# What Makes a Better Binder for a Tumebacillus DUF5590 Protein?

The target is a DUF5590 domain-containing protein from Tumebacillus, and the binder is a 78-residue miniprotein.

Target sequence: MKRKFWLFLSLLLLPWFVNGCEISKEDVPQQQKQVTGPVVPLAEEGRKFAIDEKLMSDVEETQIVYTRFQKYGPQYLMVRGVDTDGREKIIWLSGNTSTGIRVVSETYIETFLTESRIREMVKDQGEIVDLFLAPNDRVEGKGKNQPIWYVEFGNGHVTYLNPETGEQLK

Starting binder sequence: DDDELRREFRELKRELKSIARQFKLPRETQQTVEQKLHQSFYELYKEQEDRGVSEEDLRRKFRRAFYELLREALRAAA

Computed backbone of the complex, before any changes:
């Protein structure tokens, strides 16, 4: 009688030994479970979307961009590449595969000043720690979703430039 | 002006650019690390807003996330 009791106890204890992984779950980033944060595609998702939708034939770069580095400011995935005619362009994406990826804005960039030129024009204002093209939100002097340069300096100051002229907007 | 988490984020981005230059990390790898760092920053900022997490704890979590991402990037580049 006690021998059958021990066998049933052994079966009941098996789930406890399998739960050993729960102790090590503290090392697993639990915050990786989902995408309820900024609604921005992953780089791979954005590249695939740009190609599949025939917005680009080749993708050169992706980057998270924004017009204000604040907890409430929107973020976008910038995708830079060439279209099917070989013209260089940028698109800005929002959303993800769960909510649907959306094109916020797009622009051809052949008339823009180069990144190198923009760096040269602002180098006397401080050490540049971030520089990218972003879709305008609230910067005066440009329409909503129009391209602007975002430049952040080491002291936390941000300036914005017109991408065609280099004129400082704010 | 800036809060501690934003200042830490700027410092970590500067450090990443320095390390990427020194170790010649592929540009795509650097961009992936930056994207994941932005993701971590947003999640921590939301946690602070919802919180009671101290600034010191958030700063520590953010630095840990950065060094784990950097370690993976350096391993993949080797």
């Amino acid at each position: 009688m006690k021998r059958k009791f021990w066998l049933f106890l052994s079966l009941l204890l098996l789930p406890w030994f399998v739960n050993g992984c729960e102790i090590s779950k503290e090392d697993v980033p639990q915050q990786q479970k989902q995408v309820t944060g900024p609604v921005v595609p992953l780089a791979e998702e954005g590249r695939k979307f740009a190609i599949d939708e025939k917005l680009m034939s080749d993708v050169e770069e992706t980057q998270i961009v924004y017009t204000r580095f604040q907890k409430y400011g929107p973020q976008y995935l910038m995708v830079r590449g060439v279209d099917t005619d070989g013209r260089e362009k940028i698109i800005w994406l929002s959303g993800n595969t769960s909510t649907g990826i959306r094109v916020v804005s797009e622009t051809y960039i052949e008339t823009f000043l180069t990144e190198s030129r923009i760096r040269e024009m602002v180098k006397d204002q401080g050490e540049i720690v971030d520089l990218f093209l972003a879709p305008n939100d609230r910067v005066e002097g440009k329409g909503k979703n129009q391209p602007i340069w975002y430049v952040e300096f080491g002291n936390g100051h941000v300036t914005y430039l017109n991408p065609e002229t280099g004129e400082q907007l704010k | 002006d800036d809060d501690e988490l934003r200042r830490e984020f700027r410092e970590l981005k500067r450090e990443l650019k320095s390390i990427a230059r020194q170790f010649k990390l592929p540009r795509e790898t650097q961009q992936t690390v930056e994207q994941k760092l932005h993701q971590s920053f947003y999640e921590l900022y939301k946690e602070q807003e919802d919180r009671g997490v101290s600034e010191e704890d958030l700063r520590r979590k953010f630095r840990r996330a950065f060094y784990e991402l950097l370690r993976e990037a350096l391993r993949a580049a080797a």

The structures here are computed, and every change in binding is what a model predicts, not something observed in an experiment.

## Helices 1 and 2 of the binder

Could Tyr45→Asp and Glu47→Thr, both in the binder's helix 2, give it a tighter hold on the target?

Prediction: No, a looser hold. The model finds no dependable placement on the target for the parent sequence or for this design, so no contacts can explain the drop. What can be said is chemical: a large aromatic ring gives way to a small acid, and an acid gives way to a small polar residue. The parent sequence stays as it was.

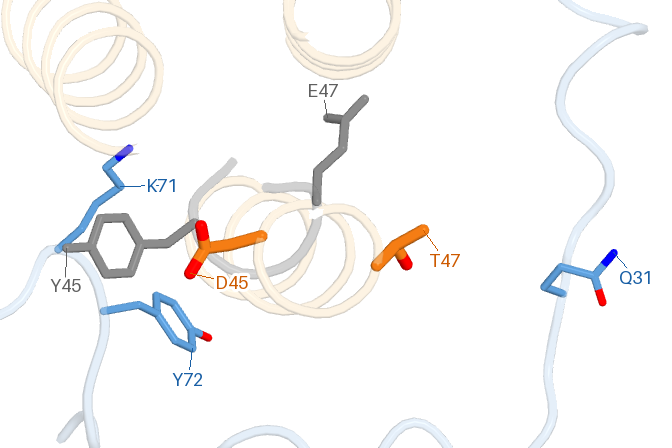
Tyr45→Asp and Glu47→Thr, with the old side chains in gray, the new ones in orange and the target's Gln31, Lys71 and Tyr72 in blue. These views use one predicted model apiece and draw its polar contacts as dashes; the text counts only contacts that most of the models share.

True or false: Gln35→Phe, His38→Leu and Glu49→Leu, three substitutions in helix 2, make the binder a weaker binder of the target.

Prediction: True, it becomes weaker. All three replace a polar or charged side chain with a greasy one. Again neither version has a trustworthy pose, so it is unclear which substitution does the harm, or how. The parent sequence is kept.

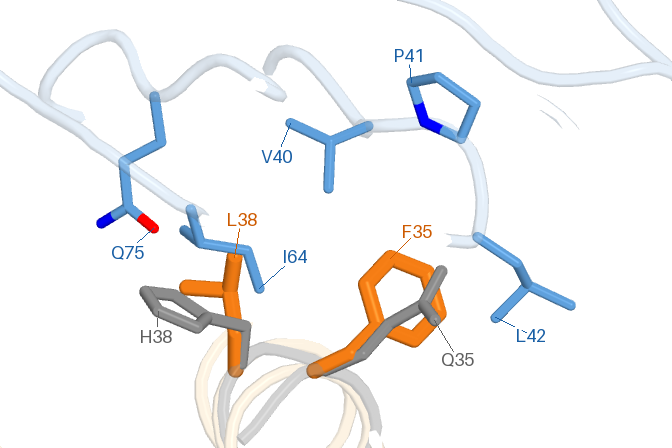
Gln35→Phe and His38→Leu, with the target's Val40, Pro41, Leu42, Ile64 and Gln75.

Does pairing Arg14→Ser in helix 1 with Arg27→Glu in helix 2 improve binding to the target?

Prediction: No, it makes binding worse. The pair removes two positive charges from the binder and adds a negative one. That may matter to the target, but with no reliable pose before or after, the contacts can't confirm it. The parent sequence remains unchanged.

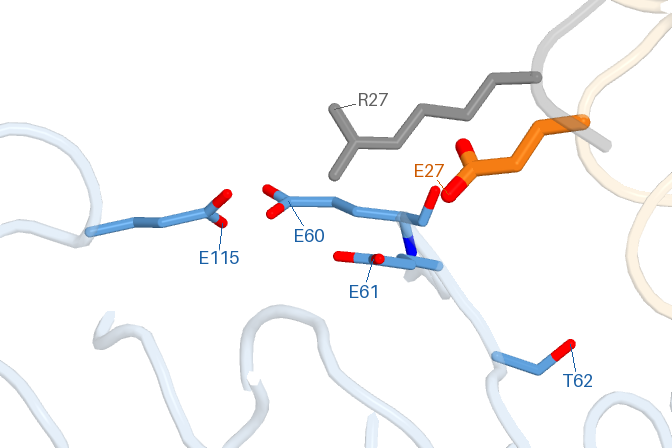
Arg27→Glu, with the target's Glu60, Glu61, Thr62 and Glu115.

## Around the target's Asp130 and Ile64

Could Ile19→Thr in helix 1 and Glu34→Lys in helix 2 give the binder a tighter hold on the target?

Prediction: Yes, a tighter hold. The model now places the binder with confidence, and Lys34 forms a salt bridge with the target's Asp130. A positive side chain plausibly suits this acidic spot better than the original glutamate, which carries the same charge as Asp130. Thr19 makes no steady contact with the target. The two substitutions arrive together, so the gain can't be assigned to Lys34 alone. Both are carried forward in the new parent sequence.

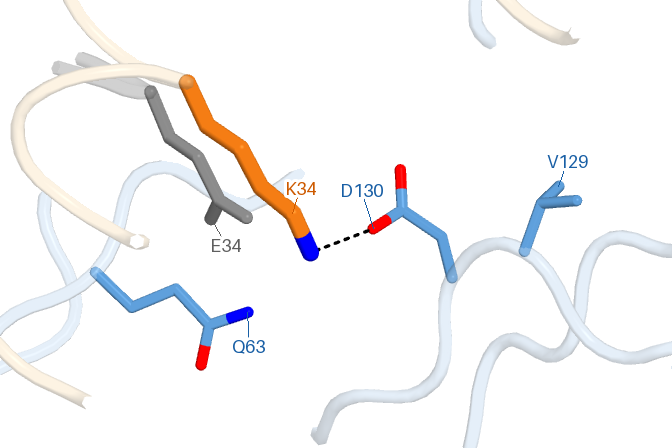
Glu34→Lys, with the target's Gln63, Val129 and Asp130.

True or false: Lys17→Arg in helix 1 and Tyr42→Ala in helix 2 make the binder a weaker binder of the target.

Prediction: False; its binding barely shifts. Arg17 keeps lysine's hydrogen bond to the backbone of the target's Ile128. Tyr42 gives up much more: it packs against the target's Pro38, Lys71, Tyr72 and Gln75 and hydrogen-bonds to Gln75 and to the backbone of Gln70, while Ala42 reaches only Pro38. The pose also moves, costing Glu28 its salt bridge with the target's Arg47 and Glu49 its packing on Lys71. These contacts don't explain why the predicted binding holds up. The parent sequence stays.

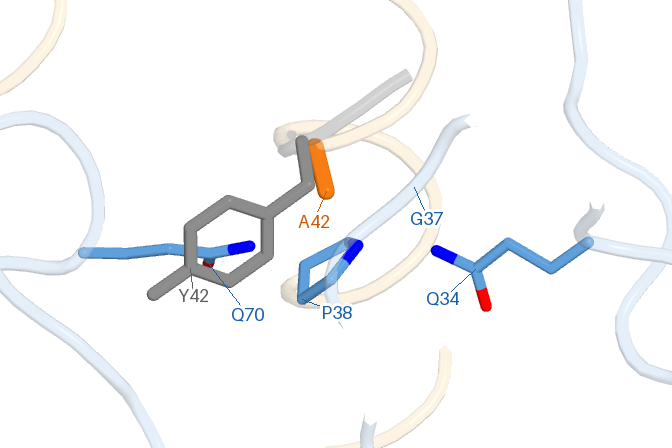
Tyr42→Ala, with the target's Gln34, Gly37, Pro38 and Gln70.

Do the neighboring helix 2 substitutions Gln35→Ile and Lys36→Phe improve binding to the target?

Prediction: No, they make binding far worse, and the dependable pose disappears. In the parent sequence, Gln35 packs against the target's Ile64, while Lys36 sits near Arg3, a residue of like charge. On paper, isoleucine should suit Ile64 and losing Lys36 should ease some repulsion, so the old contacts don't account for so large a fall. The parent sequence is retained.

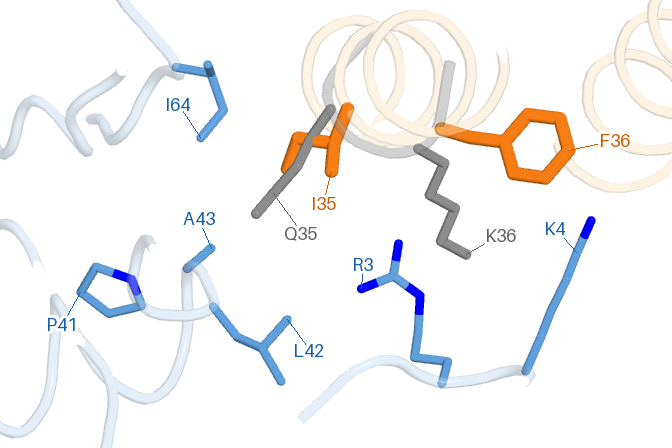
Gln35→Ile and Lys36→Phe, with the target's Arg3, Lys4, Pro41, Leu42, Ala43 and Ile64.

Could Arg10→Lys in helix 1 and Gln31→Arg in helix 2 give the binder a tighter hold on the target?

Prediction: No, a looser hold, again without a reliable pose. Arg10 had been packing against the target's Val129, Glu152 and Gly156 and hydrogen-bonding to the backbone of Gly154, while Gln31 lay against Gln63. Lysine keeps the positive charge at position 10 but is smaller than arginine, so it may fill this site less well. The share owed to Arg31 is unknown. Neither substitution is kept.

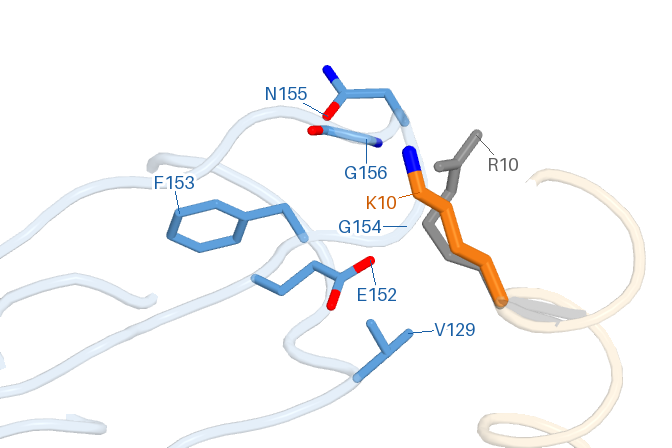
Arg10→Lys, with the target's Val129, Glu152, Phe153, Gly154, Asn155 and Gly156.

## Around the target's Ile64 and Phe69

True or false: His38→Ile and Tyr45→Val, both in helix 2, make the binder a weaker binder of the target.

Prediction: False, it becomes a far stronger binder. His38 packs against the target's Ile64, Tyr66 and Phe69; Ile38 keeps Ile64 and Phe69. Val45 stays on Lys71 and adds Tyr72. The pose shifts, bringing Asp2 and Leu5 of helix 1 onto the target's Gln70, Lys71 and Phe69, though Arg10 loses its packing on Val129 and Glu152, and Arg14 its packing on Glu127. An apolar side chain probably suits the greasy Ile64 and Phe69 better than histidine, but the two substitutions aren't separated. Both join the parent sequence.

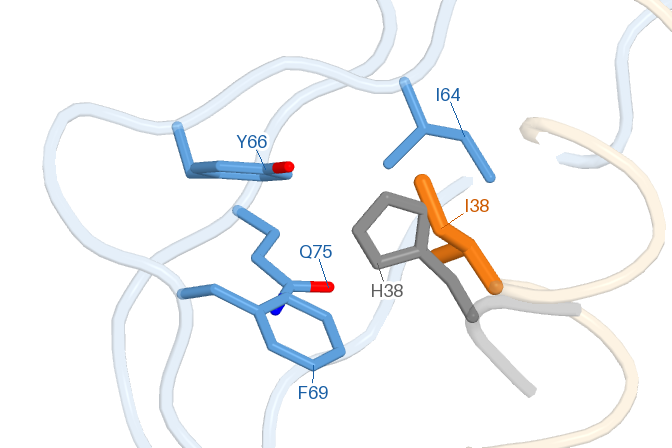
His38→Ile, with the target's Ile64, Tyr66, Phe69 and Gln75.

Does combining Gln35→Gly in helix 2 with Asp57→Glu in helix 3 improve binding to the target?

Prediction: No, it's roughly neutral. Gln35 packs on the target's Gln63 and Ile64 and hydrogen-bonds to the backbone of Ile64; Gly35, with no side chain to offer, only grazes Ile64. Elsewhere, Lys13 gains a hydrogen bond to Tyr66 and Arg14 a salt bridge with Glu127, which may offset the loss. Residue 57 has no steady contact either way. The parent sequence stands.

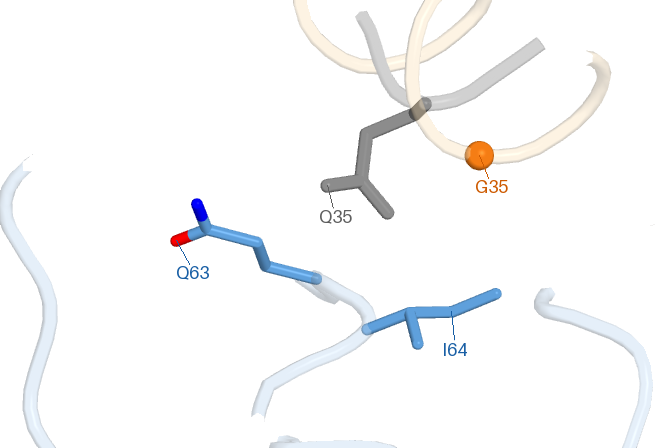
Gln35→Gly, with the target's Gln63 and Ile64.

Could Gln31→Leu in helix 2, together with Asp57→Glu in helix 3, give the binder a tighter hold on the target?

Prediction: No, the hold stays similar. Gln31 makes only slight contact with the target's Gln63, whereas Leu31 packs on both Gln63 and Glu61. The shifted pose also gives Arg27 a salt bridge with Glu61 and Arg14 one with Glu127. Against that, Asp2 loses Gln70 and Lys71, and Leu5 loses Phe69. These gains and losses may roughly cancel. The parent sequence is unchanged.

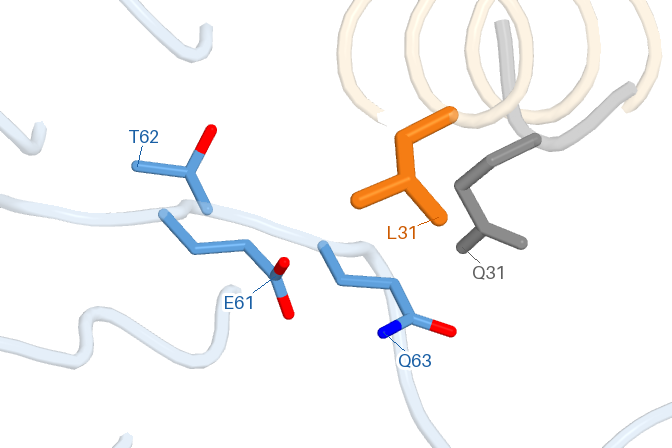
Gln31→Leu, with the target's Glu61, Thr62 and Gln63.

True or false: Lys17→Leu in helix 1 and Ile38→Asn in helix 2 make the binder a weaker binder of the target.

Prediction: True, it becomes far weaker, and the model no longer finds a convincing pose. Lys17 had been packing on the target's Glu127 and hydrogen-bonding to the backbone of Ile128, a bond leucine's side chain can't make. Ile38 had been resting on Ile64 and Phe69, where polar asparagine is likely a poorer match. Either loss could contribute. The parent sequence is kept.

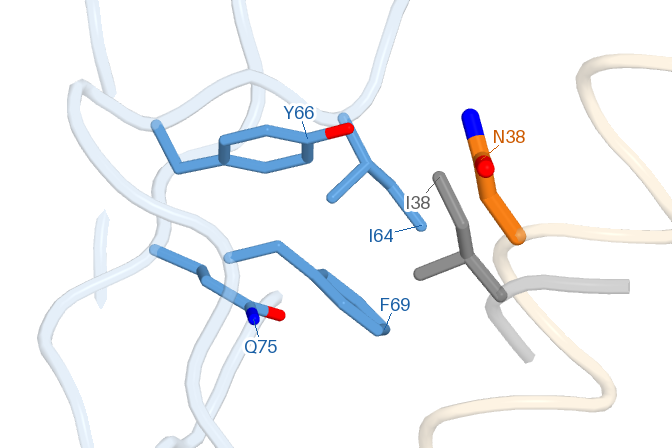
Ile38→Asn, with the target's Ile64, Tyr66, Phe69 and Gln75.

## The charged face of helix 1

Does the helix 1 trio Arg6→Tyr, Lys13→Tyr and Arg14→Val improve binding to the target?

Prediction: No, it makes binding far worse. Tyr6 still packs on the target's Phe69 but loses arginine's hydrogen bond to that residue's backbone. Lys13 had salt bridges with Asp130 and Glu152; Tyr13 makes only slight contact with Tyr66 and Asp130. Val14 loses the hydrogen bond Arg14 made to the backbone of Gly154. Removing three positive charges beside an acidic part of the target probably hurts, though no single substitution can be blamed. All three are dropped.

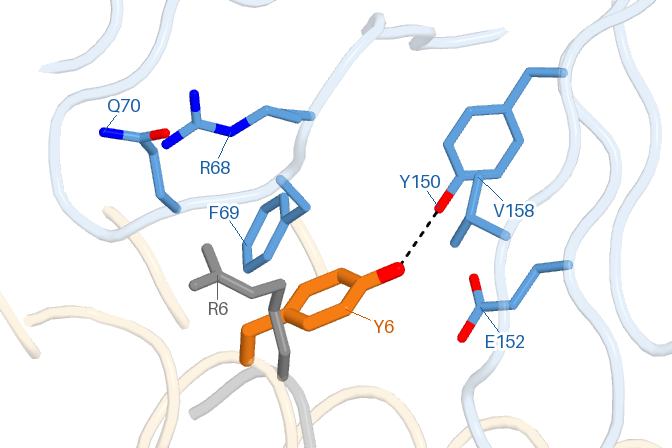
Arg6→Tyr, with the target's Arg68, Phe69, Gln70, Tyr150, Glu152 and Val158.

Could Arg6→Glu in helix 1 and Gln48→Arg in helix 2 give the binder a tighter hold on the target?

Prediction: No, a much looser hold. Arg6 lies near the target's Arg68, so an acid looks attractive there, yet Glu6 settles on Gln70 and the backbone of Lys71 instead, and the pose shifts. Asp2 and Leu5 lose their contacts. Gln48 had hydrogen-bonded to Lys71, while Arg48 places a second positive charge beside it, which likely repels. How much each substitution costs is unresolved. The parent sequence stays.

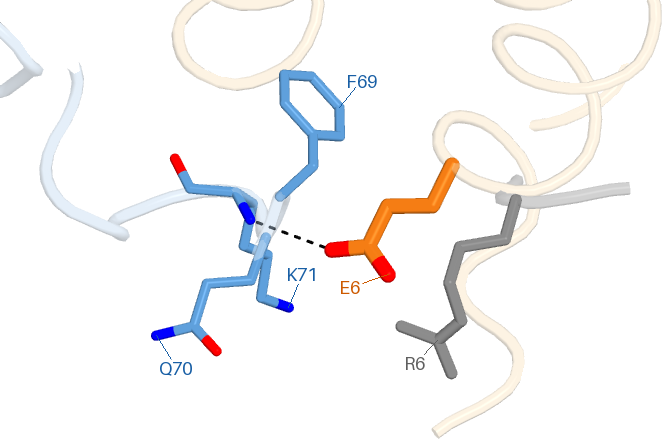
Arg6→Glu, with the target's Phe69, Gln70 and Lys71.

## The glutamines of helix 2

True or false: Gln31→Leu, Gln35→Gly and Gln39→Leu, spaced along helix 2, make the binder a weaker binder of the target.

Prediction: False, it becomes a stronger binder. Leu31 packs on the target's Glu61 and Gln63, Gly35 only grazes Ile64, and Leu39 packs on Ile64, which Gln39 hardly reached. Arg10 also gains a salt bridge with Glu152, while Arg21 loses one with Glu127. Leu31 and Gly35 were each roughly neutral when paired with Glu57, so Leu39's apolar match to Ile64 may be what helps, or the combination may be. All three enter the parent sequence.

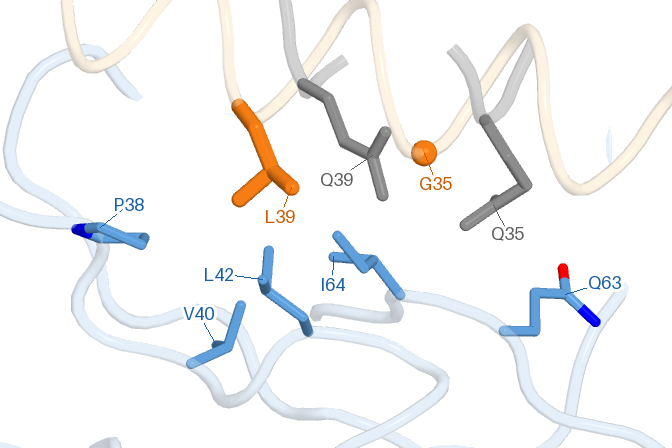
Gln39→Leu and Gln35→Gly, with the target's Pro38, Val40, Leu42, Gln63 and Ile64.

## Away from the center of the interface

Does adding acid through Ser18→Glu in helix 1 and lengthening one through Asp57→Glu in helix 3 improve binding to the target?

Prediction: No, it's roughly neutral. Neither position has a steady contact with the target before or after, which fits the small effect, even though the pose shifts somewhat. The parent sequence is retained.

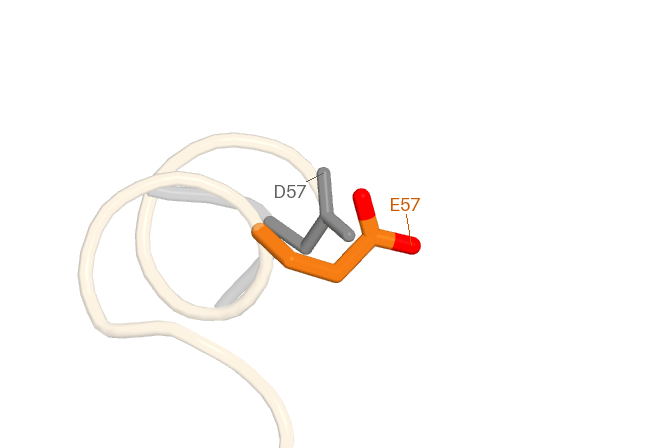
Asp57→Glu, with no target residue close enough to be drawn.

Could Glu4→Pro in helix 1, Lys46→Arg in helix 2 and Arg59→Ala in helix 3 give the binder a tighter hold on the target?

Prediction: No, a much looser hold. Lys46 packs on the target's Val35 and Thr36, but Arg46 makes only slight contact with Thr36. Positions 4 and 59 have no steady target contact in either version. Even so, Pro4 may matter indirectly: proline often disrupts a helix, and nearby Asp2 and Leu5 lose Gln70 and Phe69. The three changes aren't separated, and none is kept.

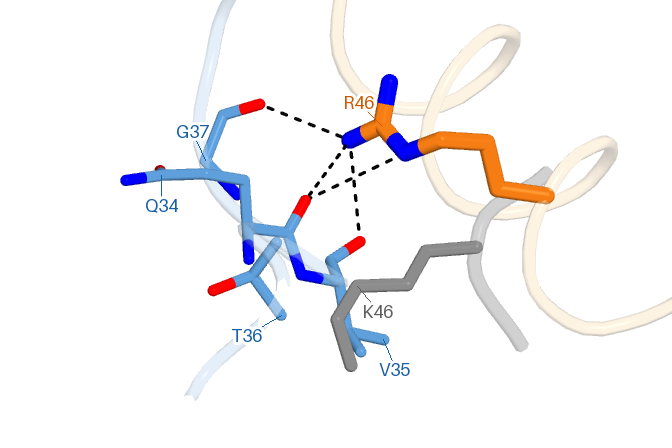
Lys46→Arg, with the target's Gln34, Val35, Thr36 and Gly37.

## What this target wants from a binder

The best design overall is the one that brings in Leu31, Gly35 and Leu39 on top of Thr19, Lys34, Ile38 and Val45. It is predicted to bind far better than the starting sequence.

Final binder sequence: DDDELRREFRELKRELKSTARQFKLPRETQLTVKGKLILSFYELVKEQEDRGVSEEDLRRKFRRAFYELLREALRAAA

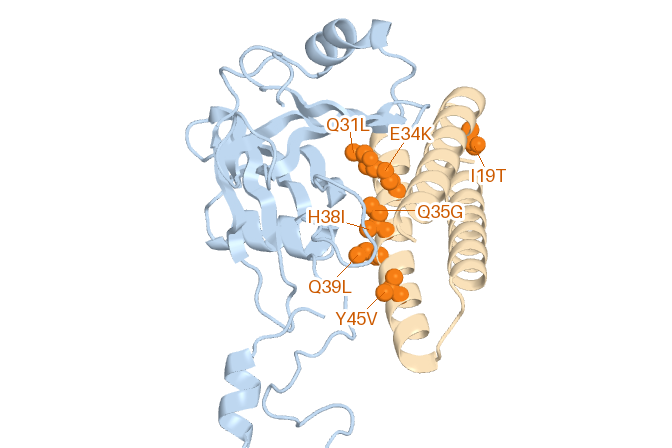
The whole final complex, with the target in pale blue, the binder in pale orange and the side chains that differ from the start as orange spheres.

The predictions favor two helices that combine a greasy center with positive charge. At the center, Leu5 and Phe9 of helix 1 and Ile38 and Leu39 of helix 2 pack on the target's Ile64, Tyr66 and Phe69. Position 38 seems to want an apolar side chain: isoleucine appears in a large gain and asparagine in a large loss, although leucine arrived in a losing trio that had no reliable pose. Val45 is favored beside Lys71 and Tyr72, where an aspartate came with a loss.

Around that center, the target's Glu61, Glu115, Glu127, Asp130 and Glu152 call for positive side chains. Arg10, Lys13, Arg14, Arg27 and Lys34 supply them, and designs that remove charge at 13, 14 or 27 all fare worse, always with other substitutions alongside. Arginine looks preferable to lysine at 10. At 17, lysine or arginine seems to serve, since both can hydrogen-bond to the backbone of Ile128.

Not every contact needs filling. Glycine is tolerated at 35, while the bulkier phenylalanine and isoleucine appear only in losing combinations. Tyr42 touches much of the target, yet alanine there came with little change.

The things to avoid, with doubt wherever substitutions came together, are more positive charge next to Lys71, replacing Arg6 despite its closeness to Arg68, and proline near the start of helix 1. Glutamate at 57 looks harmless but offers no clear benefit.